# Shaping a minibinder against a flagellar brake protein

A surface of beta strands and loops poses a mixed chemical problem. Its exposed nonpolar side chains favor being covered, while its free backbone groups need hydrogen-bond partners once water is displaced. This site on the flagellar brake protein of Desulfatirhabdium butyrativorans was such a surface, rich in proline and bordered by a helix.

Target sequence: METNIRVPNGGNRLSIELGSALNLQFPNEPSRHMFSLIGMDIDELLIVKPKAFPQVRHLINEGVSVVVRYLSNGKVFGFRSMIQGKVVKPLPMVFLSYPDHLETINLRQKERIYCYLPAQLVTEQATLPGMVVDLSEGGCRWVSKNPLLPKEIHLAVNETIHIAFPLPGKCGVIKMQAMVRVVNQEPGLIQIGMAFQNLDAQTVEDIARYVAEARSVQQKMA

Starting binder, 66 residues: MSEYERFVDVVFYLVENKLYDQARRYIKKYYKRMYSAFPNGISFTDEQLDALVELMMDLVKERLAQ

A model of the two together, with the target as the first chain:
């Protein structure tokens, strides 16, 4: 289900890079289909390319209304558009009407902000120095690399760990229990995505306050 | 704007203008102050602090390249 905040698009360029993935939802079609943005003529039309034209060819008809969704800067945006036509050569291209407004859709978790906070990740086996590099009310991503890392690191998805770092605007270090959700490991580099667990009300409020302040500084429609 | 966000903005300015030695000193001073004011749930060796400074430098450079 979409949660929508209407944002005017008053003649401005959409905040989306060419080549970006678009999710199109067609009427009476349970599957959503991937396209990419290849061009725009502001206030006139968008030009999009289907990922797999044979799979969608029968859906692409002039006058059909579609819902377009895309990810930009950690947010899901959506708009309604109407198919104005298609060409097949030299490559399949579909022409969509330019939207008059956008809707923002919050992700499953609250939007993350970026930061640069030295932090310790504590496992059953080791205390690992690194840095929290993005943060939301519900979790964070922690990164470490040589020479901070020990020779061997053993972390698994769904493992319970603790993360400790100072929170800007608060006296002292916060320490939180978290569950590992994502492990991305390369030689000499590790990134851990985690969800906070069992936070007390004061810690929840403190994180929310910092995230809100950071968001007001950092967040722009790109 | 908070003191932390101003700190981050200054680091972006220094790195963008390739004033890398100044950026390193500025980051290290800030991190030392941040952790010394709050004794003892975590600490970093001076060598670890230098590595964390380089990590922030790398992350800021990466974001500026976007």
């Amino acid at each position: 289900m979409e949660t929508n905040i209407r944002v005017p698009n008053g003649g401005n360029r959409l905040s989306i890079e060419l080549g970006s993935a678009l999710n199109l939802q067609f009427p009476n079609e349970p599957s959503r289909h991937m396209f990419s943005l290849i061009g725009m003529d502001i206030d006139e039309l968008l030009i999009v390319k289907p990922k797999a034209f044979p799979q969608v060819r029968h859906l692409i008809n002039e006058g059909v209304s579609v819902v377009v969704r895309y990810l930009s800067n950690g947010k899901v945006f959506g708009f309604r558009s109407m198919i104005q036509g298609k060409v097949v050569k030299p490559l399949p291209m579909v022409f969509l009407s330019y939207p008059d407004h956008l809707e923002t859709i919050n992700l499953r978790q609250k939007e993350r902000i970026y930061c640069y906070l030295p932090a310790q990740l504590v496992t059953e086996q080791a205390t690992l120095p690194g840095m929290v590099v993005d943060l939301s009310e519900g979790g964070c991503r922690w990164v470490s690399k040589n020479p901070l890392l020990p020779k061997e690191i053993h972390l698994a998805v769904n493992e319970t760990i603790h993360i400790a770092f100072p929170l800007p605007g608060k006296c002292g270090v916060i320490k939180m229990q978290a569950m590992v959700r994502v492990v991305n490991q390369e030689p000499g580099l590790i990134q851990i995505g985690m969800a906070f667990q069992n936070l007390d009300a004061q810690t929840v409020e403190d994180i929310a306050r910092y995230v809100a302040e950071a968001r007001s500084v950092q967040q722009k429609m790109a | 704007m908070s003191e932390y966000e101003r700190f981050v903005d200054v680091v972006f300015y220094l790195v963008e203008n390739k004033l890398y030695d100044q950026a390193r000193r500025y980051i290290k001073k800030y991190y030392k102050r941040m952790y010394s004011a709050f004794p003892n749930g975590i600490s970093f060796t001076d060598e670890q602090l230098d590595a964390l400074v380089e990590l922030m430098m790398d992350l800021v450079k990466e974001r500026l390249a976007q």

All structures and outcomes here were computed rather than measured, so the effects on binding, however reasonable, remain predictions.

In the starting model, the binder's first helix lay against the target's helix, its second helix and the following loop crossed the region around target P118, and its third helix ran from target L148 toward Y114. Each round changed the reference, meaning the best design so far, and was judged against it.

## The outer helices

Round 1 changed Q to E at position 48, in the third helix, and computed binding stayed about level. Glutamate rested against target P129 and L148 just as glutamine had, suggesting that the shape they share mattered more than charge. The starting design remained the reference.

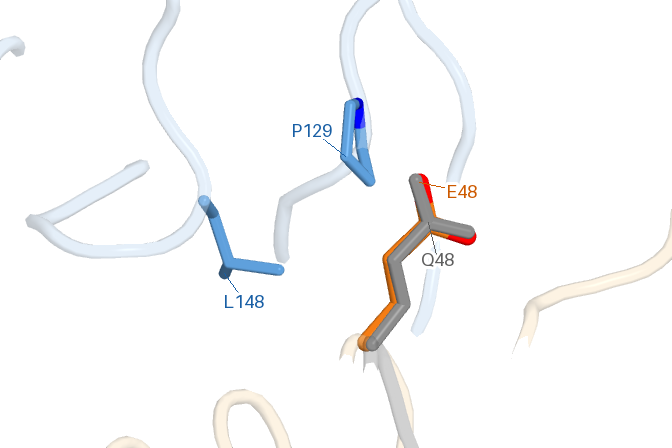
Q to E at position 48, with the old side chain in gray, the new one in orange, and target P129 and L148 in blue. Throughout, dashed lines are the polar contacts of just the one model drawn; the text counts only contacts that most of the models share.

Round 2 combined E to Y at position 5 with R to F at position 63, leaving the modelled interface about as good as before. In the first helix, tyrosine kept glutamate's contacts with target A214 and V217. In the third, phenylalanine gave up arginine's contact with target Y114 and hydrogen bond to Y116, and only grazed Q109. The changes could have been neutral or offset each other, and neither was kept.

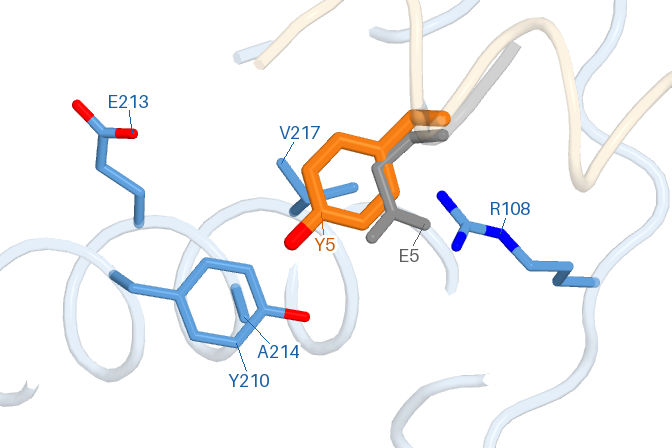
E to Y at position 5 near target A214 and V217, with the old binder laid onto the new pose.

In round 3, L became F at position 52, in the third helix, and computed binding went up. Leucine had touched target P118, G130, M131 and L148, whereas the ring settled on P129 and G130 as the binder shifted. Binder Y35 moved its hydrogen bond from the target backbone at P118 to G130, and binder Y4 and M34 gained packing against target Y116 and P118, respectively. A flat ring may suit the surface over a glycine, although the repositioning could also have contributed. F52 was carried forward.

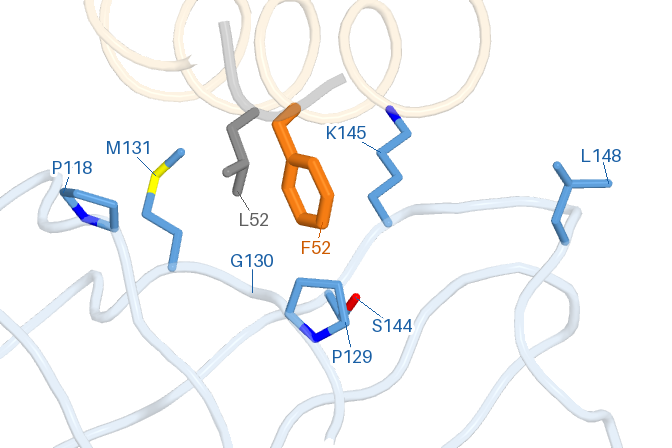
L to F at position 52, with target P118, P129, G130, M131 and L148.

## The binder's loop and its flanks

Round 4 changed G to Q at position 41, in the loop, and the modelled interface deteriorated. Neither residue held a lasting contact with the target. Nearby, binder N40 gained a backbone hydrogen bond to target Q120, and binder I42 reached target T127. These contacts did not explain the decline, and the change was dropped.

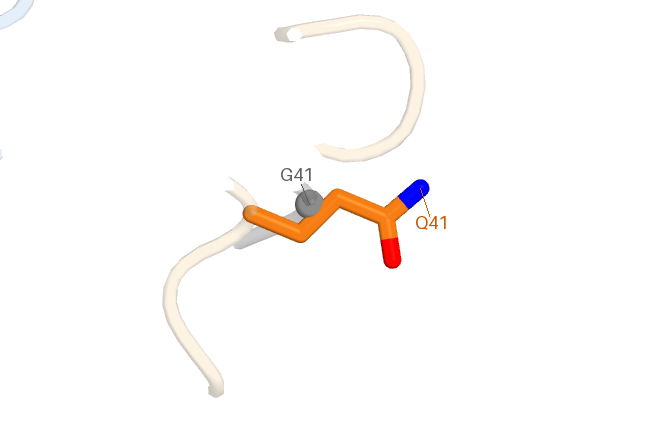
G to Q at position 41, with no target residue close enough to be drawn.

With A to D at position 51 in round 5, computed binding went down. In the reference, this third-helix alanine sat against target K145. Aspartate merely brushed K145 and N146 in a shifted pose, forming no salt bridge. A carboxylate is costly to strip of water, and it probably earned too little in return. Alanine stayed.

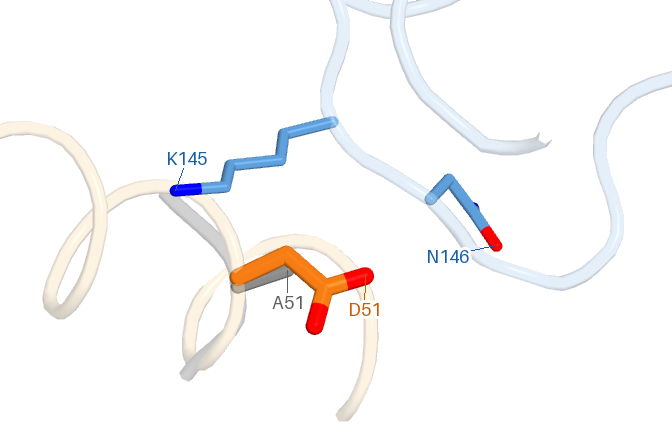
A to D at position 51 beside target K145 and N146, with the old binder laid onto the new pose.

Round 6 paired F to L at position 38 with G to Q at position 41, and the modelled interface improved. Binder F38 had spread over target P118, A119, Q120, A164, F165 and V173. The smaller leucine lay against P166 and G172 instead, while binder Q41 touched target V173 and hydrogen-bonded to its backbone. The pose shifted, and binder Y35 regained its bond to the target's P118 backbone. Since glutamine alone had been unfavorable, leucine probably let the loop sit where glutamine could find a partner. Both changes entered the reference.

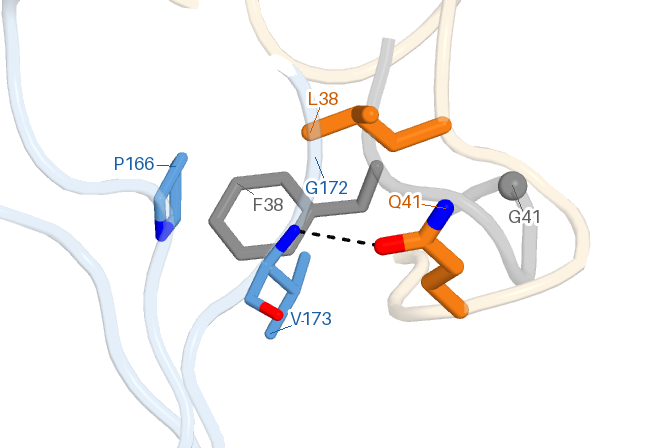
F to L at position 38 and G to Q at position 41 near target P166, G172 and V173, with the old binder laid onto the new pose.

Round 7 changed Q back to G at position 41, and computed binding fell sharply. The contact and hydrogen bond with target V173 vanished, the binder moved, and its Y35 switched again from target P118 to G130. Leucine at 38 therefore did not account for the previous gain by itself, and the value of glutamine depended on its neighbor. Q41 was retained.

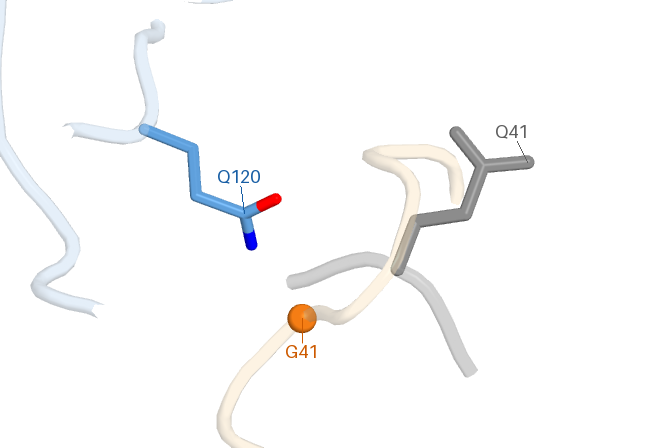
Q to G at position 41 with target Q120, the old binder laid onto the new pose.

In round 8, S to T at position 2 came with Y to I at position 35, and the modelled interface deteriorated. Near the binder's N terminus, threonine lost serine's backbone hydrogen bond to target E213. In the second helix, isoleucine replaced neither tyrosine's packing against target P118 and P166 nor its bond to the P118 backbone. Losing the ring and hydroxyl was a plausible cause, but the changes were not tested separately. Both were discarded.

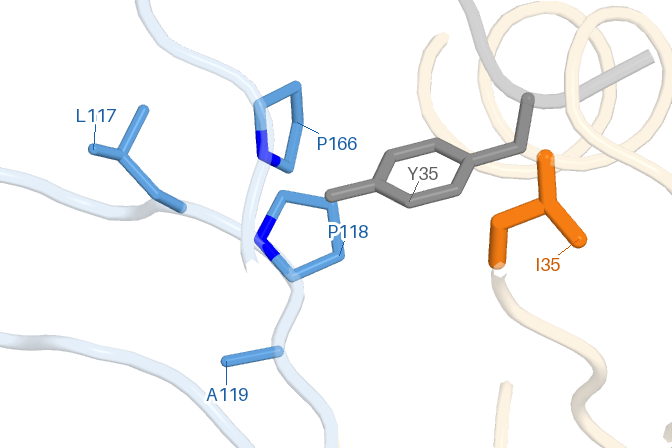
Y to I at position 35, with target L117, P118, A119 and P166.

Round 9 changed I to V at position 42, in the loop, and computed binding went down. Isoleucine had fitted against target A119, Q120 and V173, while valine ended up at T127 and P129. In the shifted pose, binder Y35 and L38 both lost touch with target P166. Isoleucine's extra carbon seemed to help seat the loop, and the reference kept it.

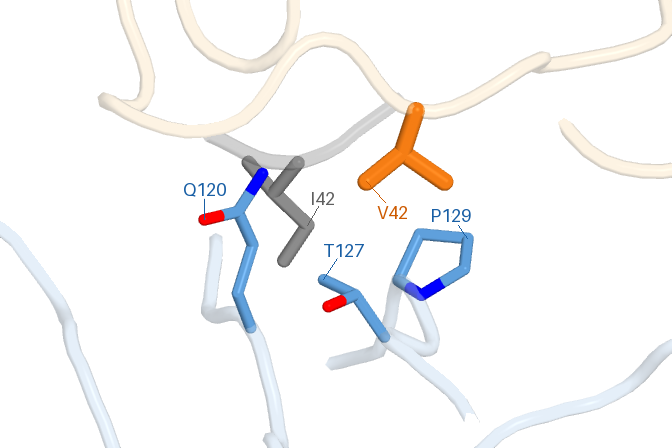
I to V at position 42 near target Q120, T127 and P129, with the old binder laid onto the new pose.

## Around target Y116 and P118

Round 10 joined Y to S at position 4 with R to M at position 63, and the modelled interface deteriorated severely. Binder Y4 had hydrogen-bonded to the target's Y116 backbone while nestling among L117, P168 and Y210; serine reached only P168. In this reference, binder R63 lay against target Y114 and Y116 and hydrogen-bonded to Y116 and the V133 backbone; methionine kept only Y114. Either loss could have driven the result, and neither change was adopted.

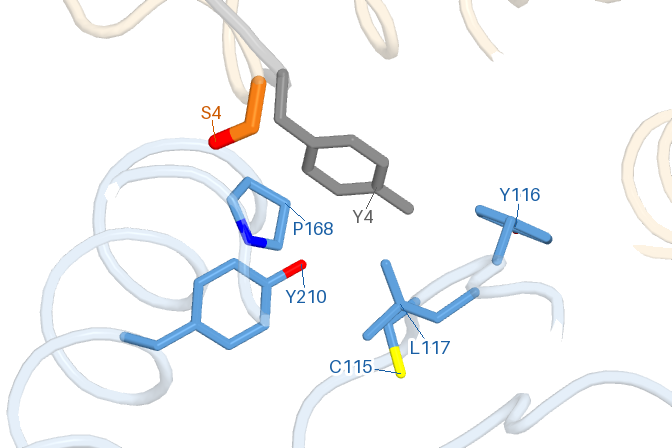
Y to S at position 4, with target Y116, L117, P168 and Y210.

After Q to M at position 48 and R to Q at position 63 in round 11, computed binding was lower. Methionine preserved the contacts with target P129 and L148, whereas glutamine at 63 had no stable hold on the target. That pointed to the missing arginine without isolating it. The reference was unchanged.

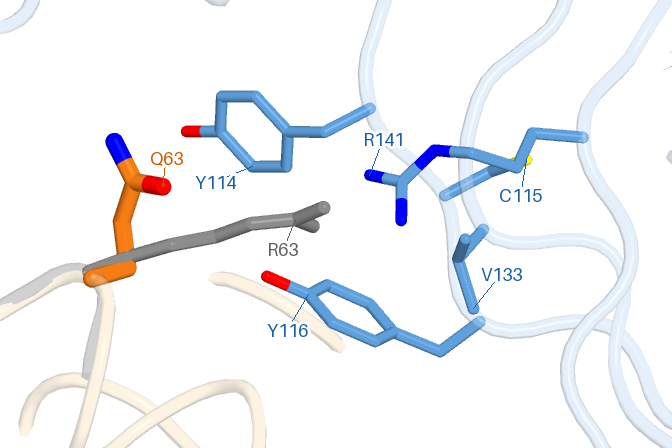
R to Q at position 63, with target Y114, Y116, V133 and R141.

Round 12 changed F to W at position 44, in the loop, and computed binding dropped steeply. Tryptophan still touched target P118 and P129 but traded A119 and Q120 for G130. Along the second helix, binder Y31 lost target M131, binder M34 lost target P166, and binder Y35 lost its bond to the target's P118 backbone. The larger ring apparently disturbed its neighbors' fit, and F44 stayed.

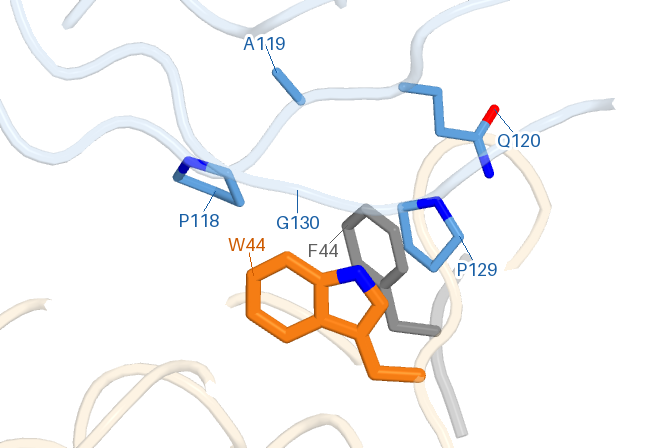
F to W at position 44, with target P118, A119, Q120, P129 and G130.

Changing L to Y at position 38 in round 13 made little difference to computed binding. Tyrosine kept the loop's contacts with target P166 and G172, added V173, and hydrogen-bonded to the G172 backbone. A new hydrogen bond replaces bonds to water, which may be why this one brought no clear gain. Leucine remained.

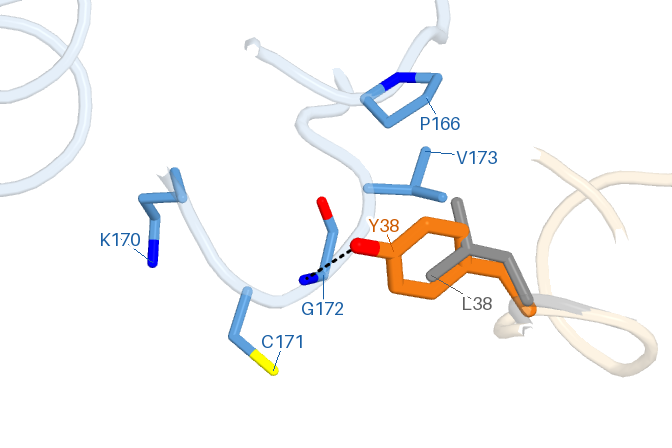
L to Y at position 38 near target P166, G172 and V173, with the old binder laid onto the new pose.

Round 14 changed R to K at position 63, and the modelled interface deteriorated. Lysine kept the positive charge and the contact with target Y114, but lost the interactions with Y116 and the V133 backbone. Arginine's flat, branched head probably bridged these groups well enough to outweigh the nearby like charge of target R141. Its replacement had been tolerated in round 2, perhaps because the starting design lacked the V133 bond or because the accompanying change compensated. R63 was kept.

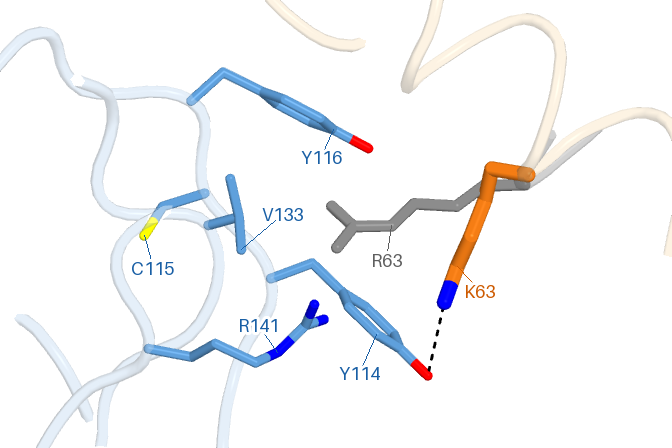
R to K at position 63, with target Y114, Y116, V133 and R141.

In round 15, Y to A at position 31, in the second helix, sent computed binding far down. Tyrosine had covered target P118 and M131 and hydrogen-bonded to the Y116 backbone, while alanine made no persistent contact. Binder L38 also lost its packing, and binder Q41 its bond to target V173, suggesting that Y31 helped position the loop as well. The change was rejected.

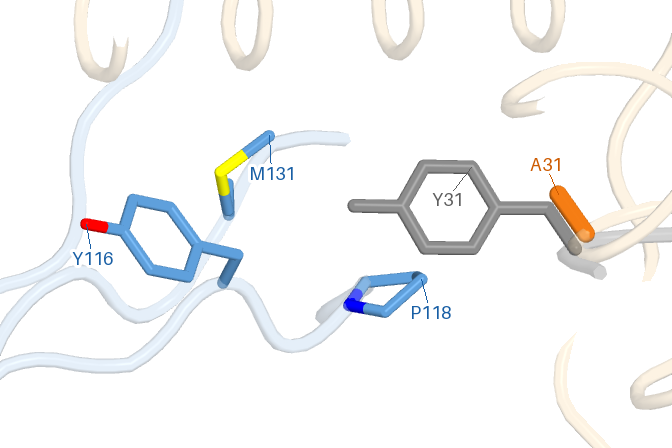
Y to A at position 31, with target Y116, P118 and M131.

## The target's strand face and bordering helix

Round 16 changed F to M at position 52, and the modelled interface deteriorated. The reference's ring touched target P118, P129, G130, M131 and L148. Methionine kept G130 and M131 but otherwise turned to S144 and K145, and the binder shifted. With leucine also having fared worse than phenylalanine, this position appeared to prefer a rigid aromatic face to an aliphatic chain. F52 stayed.

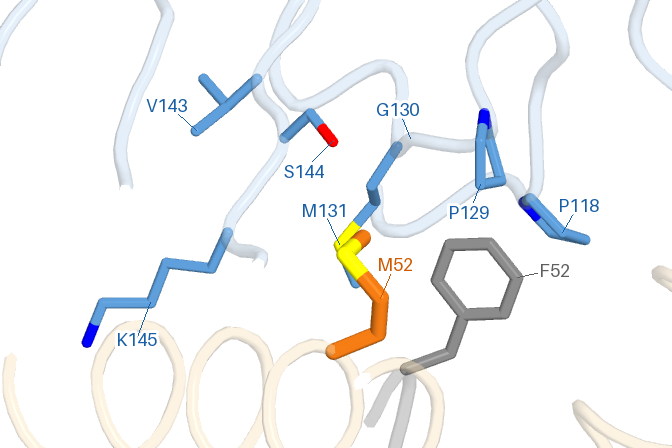
F to M at position 52, with target P118, P129, G130, M131, S144 and K145.

With D to I at position 58 in round 17, computed binding went down by a wide margin. This third-helix aspartate had formed a salt bridge with target K145, and isoleucine found no steady partner. The pose moved, pulling binder Y35 and L38 off target P166. The charge pair probably helped hold the binder in register, and D58 was retained.

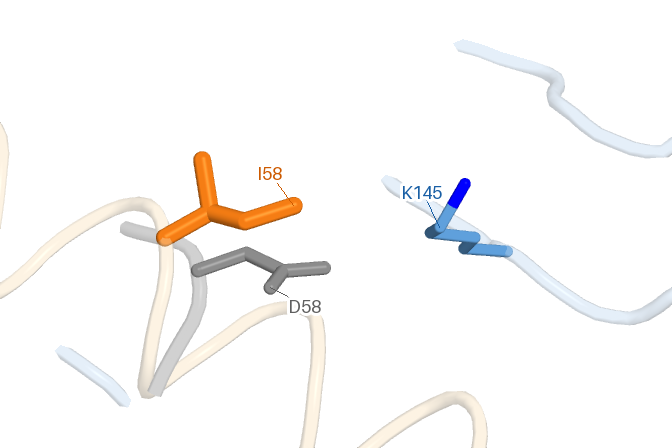
D to I at position 58, with target K145.

Round 18 changed D to M at position 9, in the first helix, and the modelled interface improved. Aspartate had only skimmed target V217, whereas methionine lay against target M221. A longer, nonpolar side chain likely suited this hydrophobic face of the target's helix better than a short, charged one. M9 joined the reference.

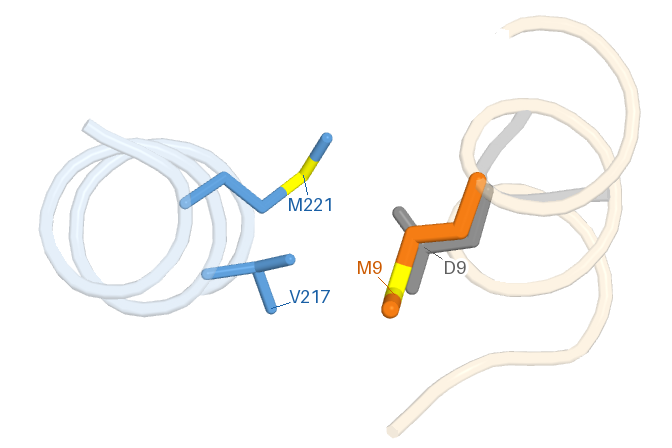
D to M at position 9, with target V217 and M221.

## The interface as a whole

The best design carried D to M at position 9, F to L at position 38, G to Q at position 41 and L to F at position 52. Its computed binding was far above that of the start, and its interface was predicted with confidence.

Final sequence: MSEYERFVMVVFYLVENKLYDQARRYIKKYYKRMYSALPNQISFTDEQLDAFVELMMDLVKERLAQ

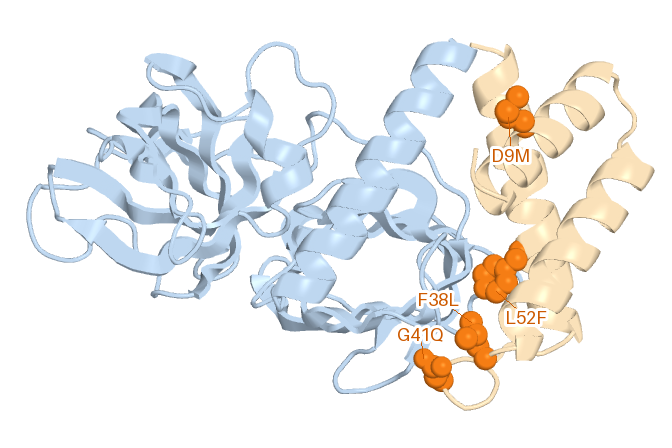
The whole final complex, with the target in pale blue, the binder in pale orange, and side chains that differ from the start as orange spheres.

The predictions favored side chains that both covered the target's nonpolar surface and hydrogen-bonded to its backbone. Binder Y31 was a clear case, while Y4 and Y35 appeared to play similar parts but were changed only in pairs. Arginine at 63 was preferred beside target Y116 and V133, and aspartate at 58 opposite target K145.

For nonpolar packing, the models favored closely matched shapes: phenylalanine at binder positions 44 and 52, isoleucine at 42, and methionine at 9. In the loop, glutamine at 41 helped alongside leucine at 38, and tyrosine at 38 served about equally well, but glutamine had hurt alongside the original phenylalanine. Position 48 accepted either glutamine or glutamate.

The predictions argued against enlarging binder position 44, shortening 31 or 42, placing aspartate at 51, removing the salt bridge at 58, or treating lysine as equivalent to arginine at 63. Several of these changes also disturbed contacts elsewhere, so the favored side chains seemed to be those that fitted their own patch while letting their neighbors stay seated.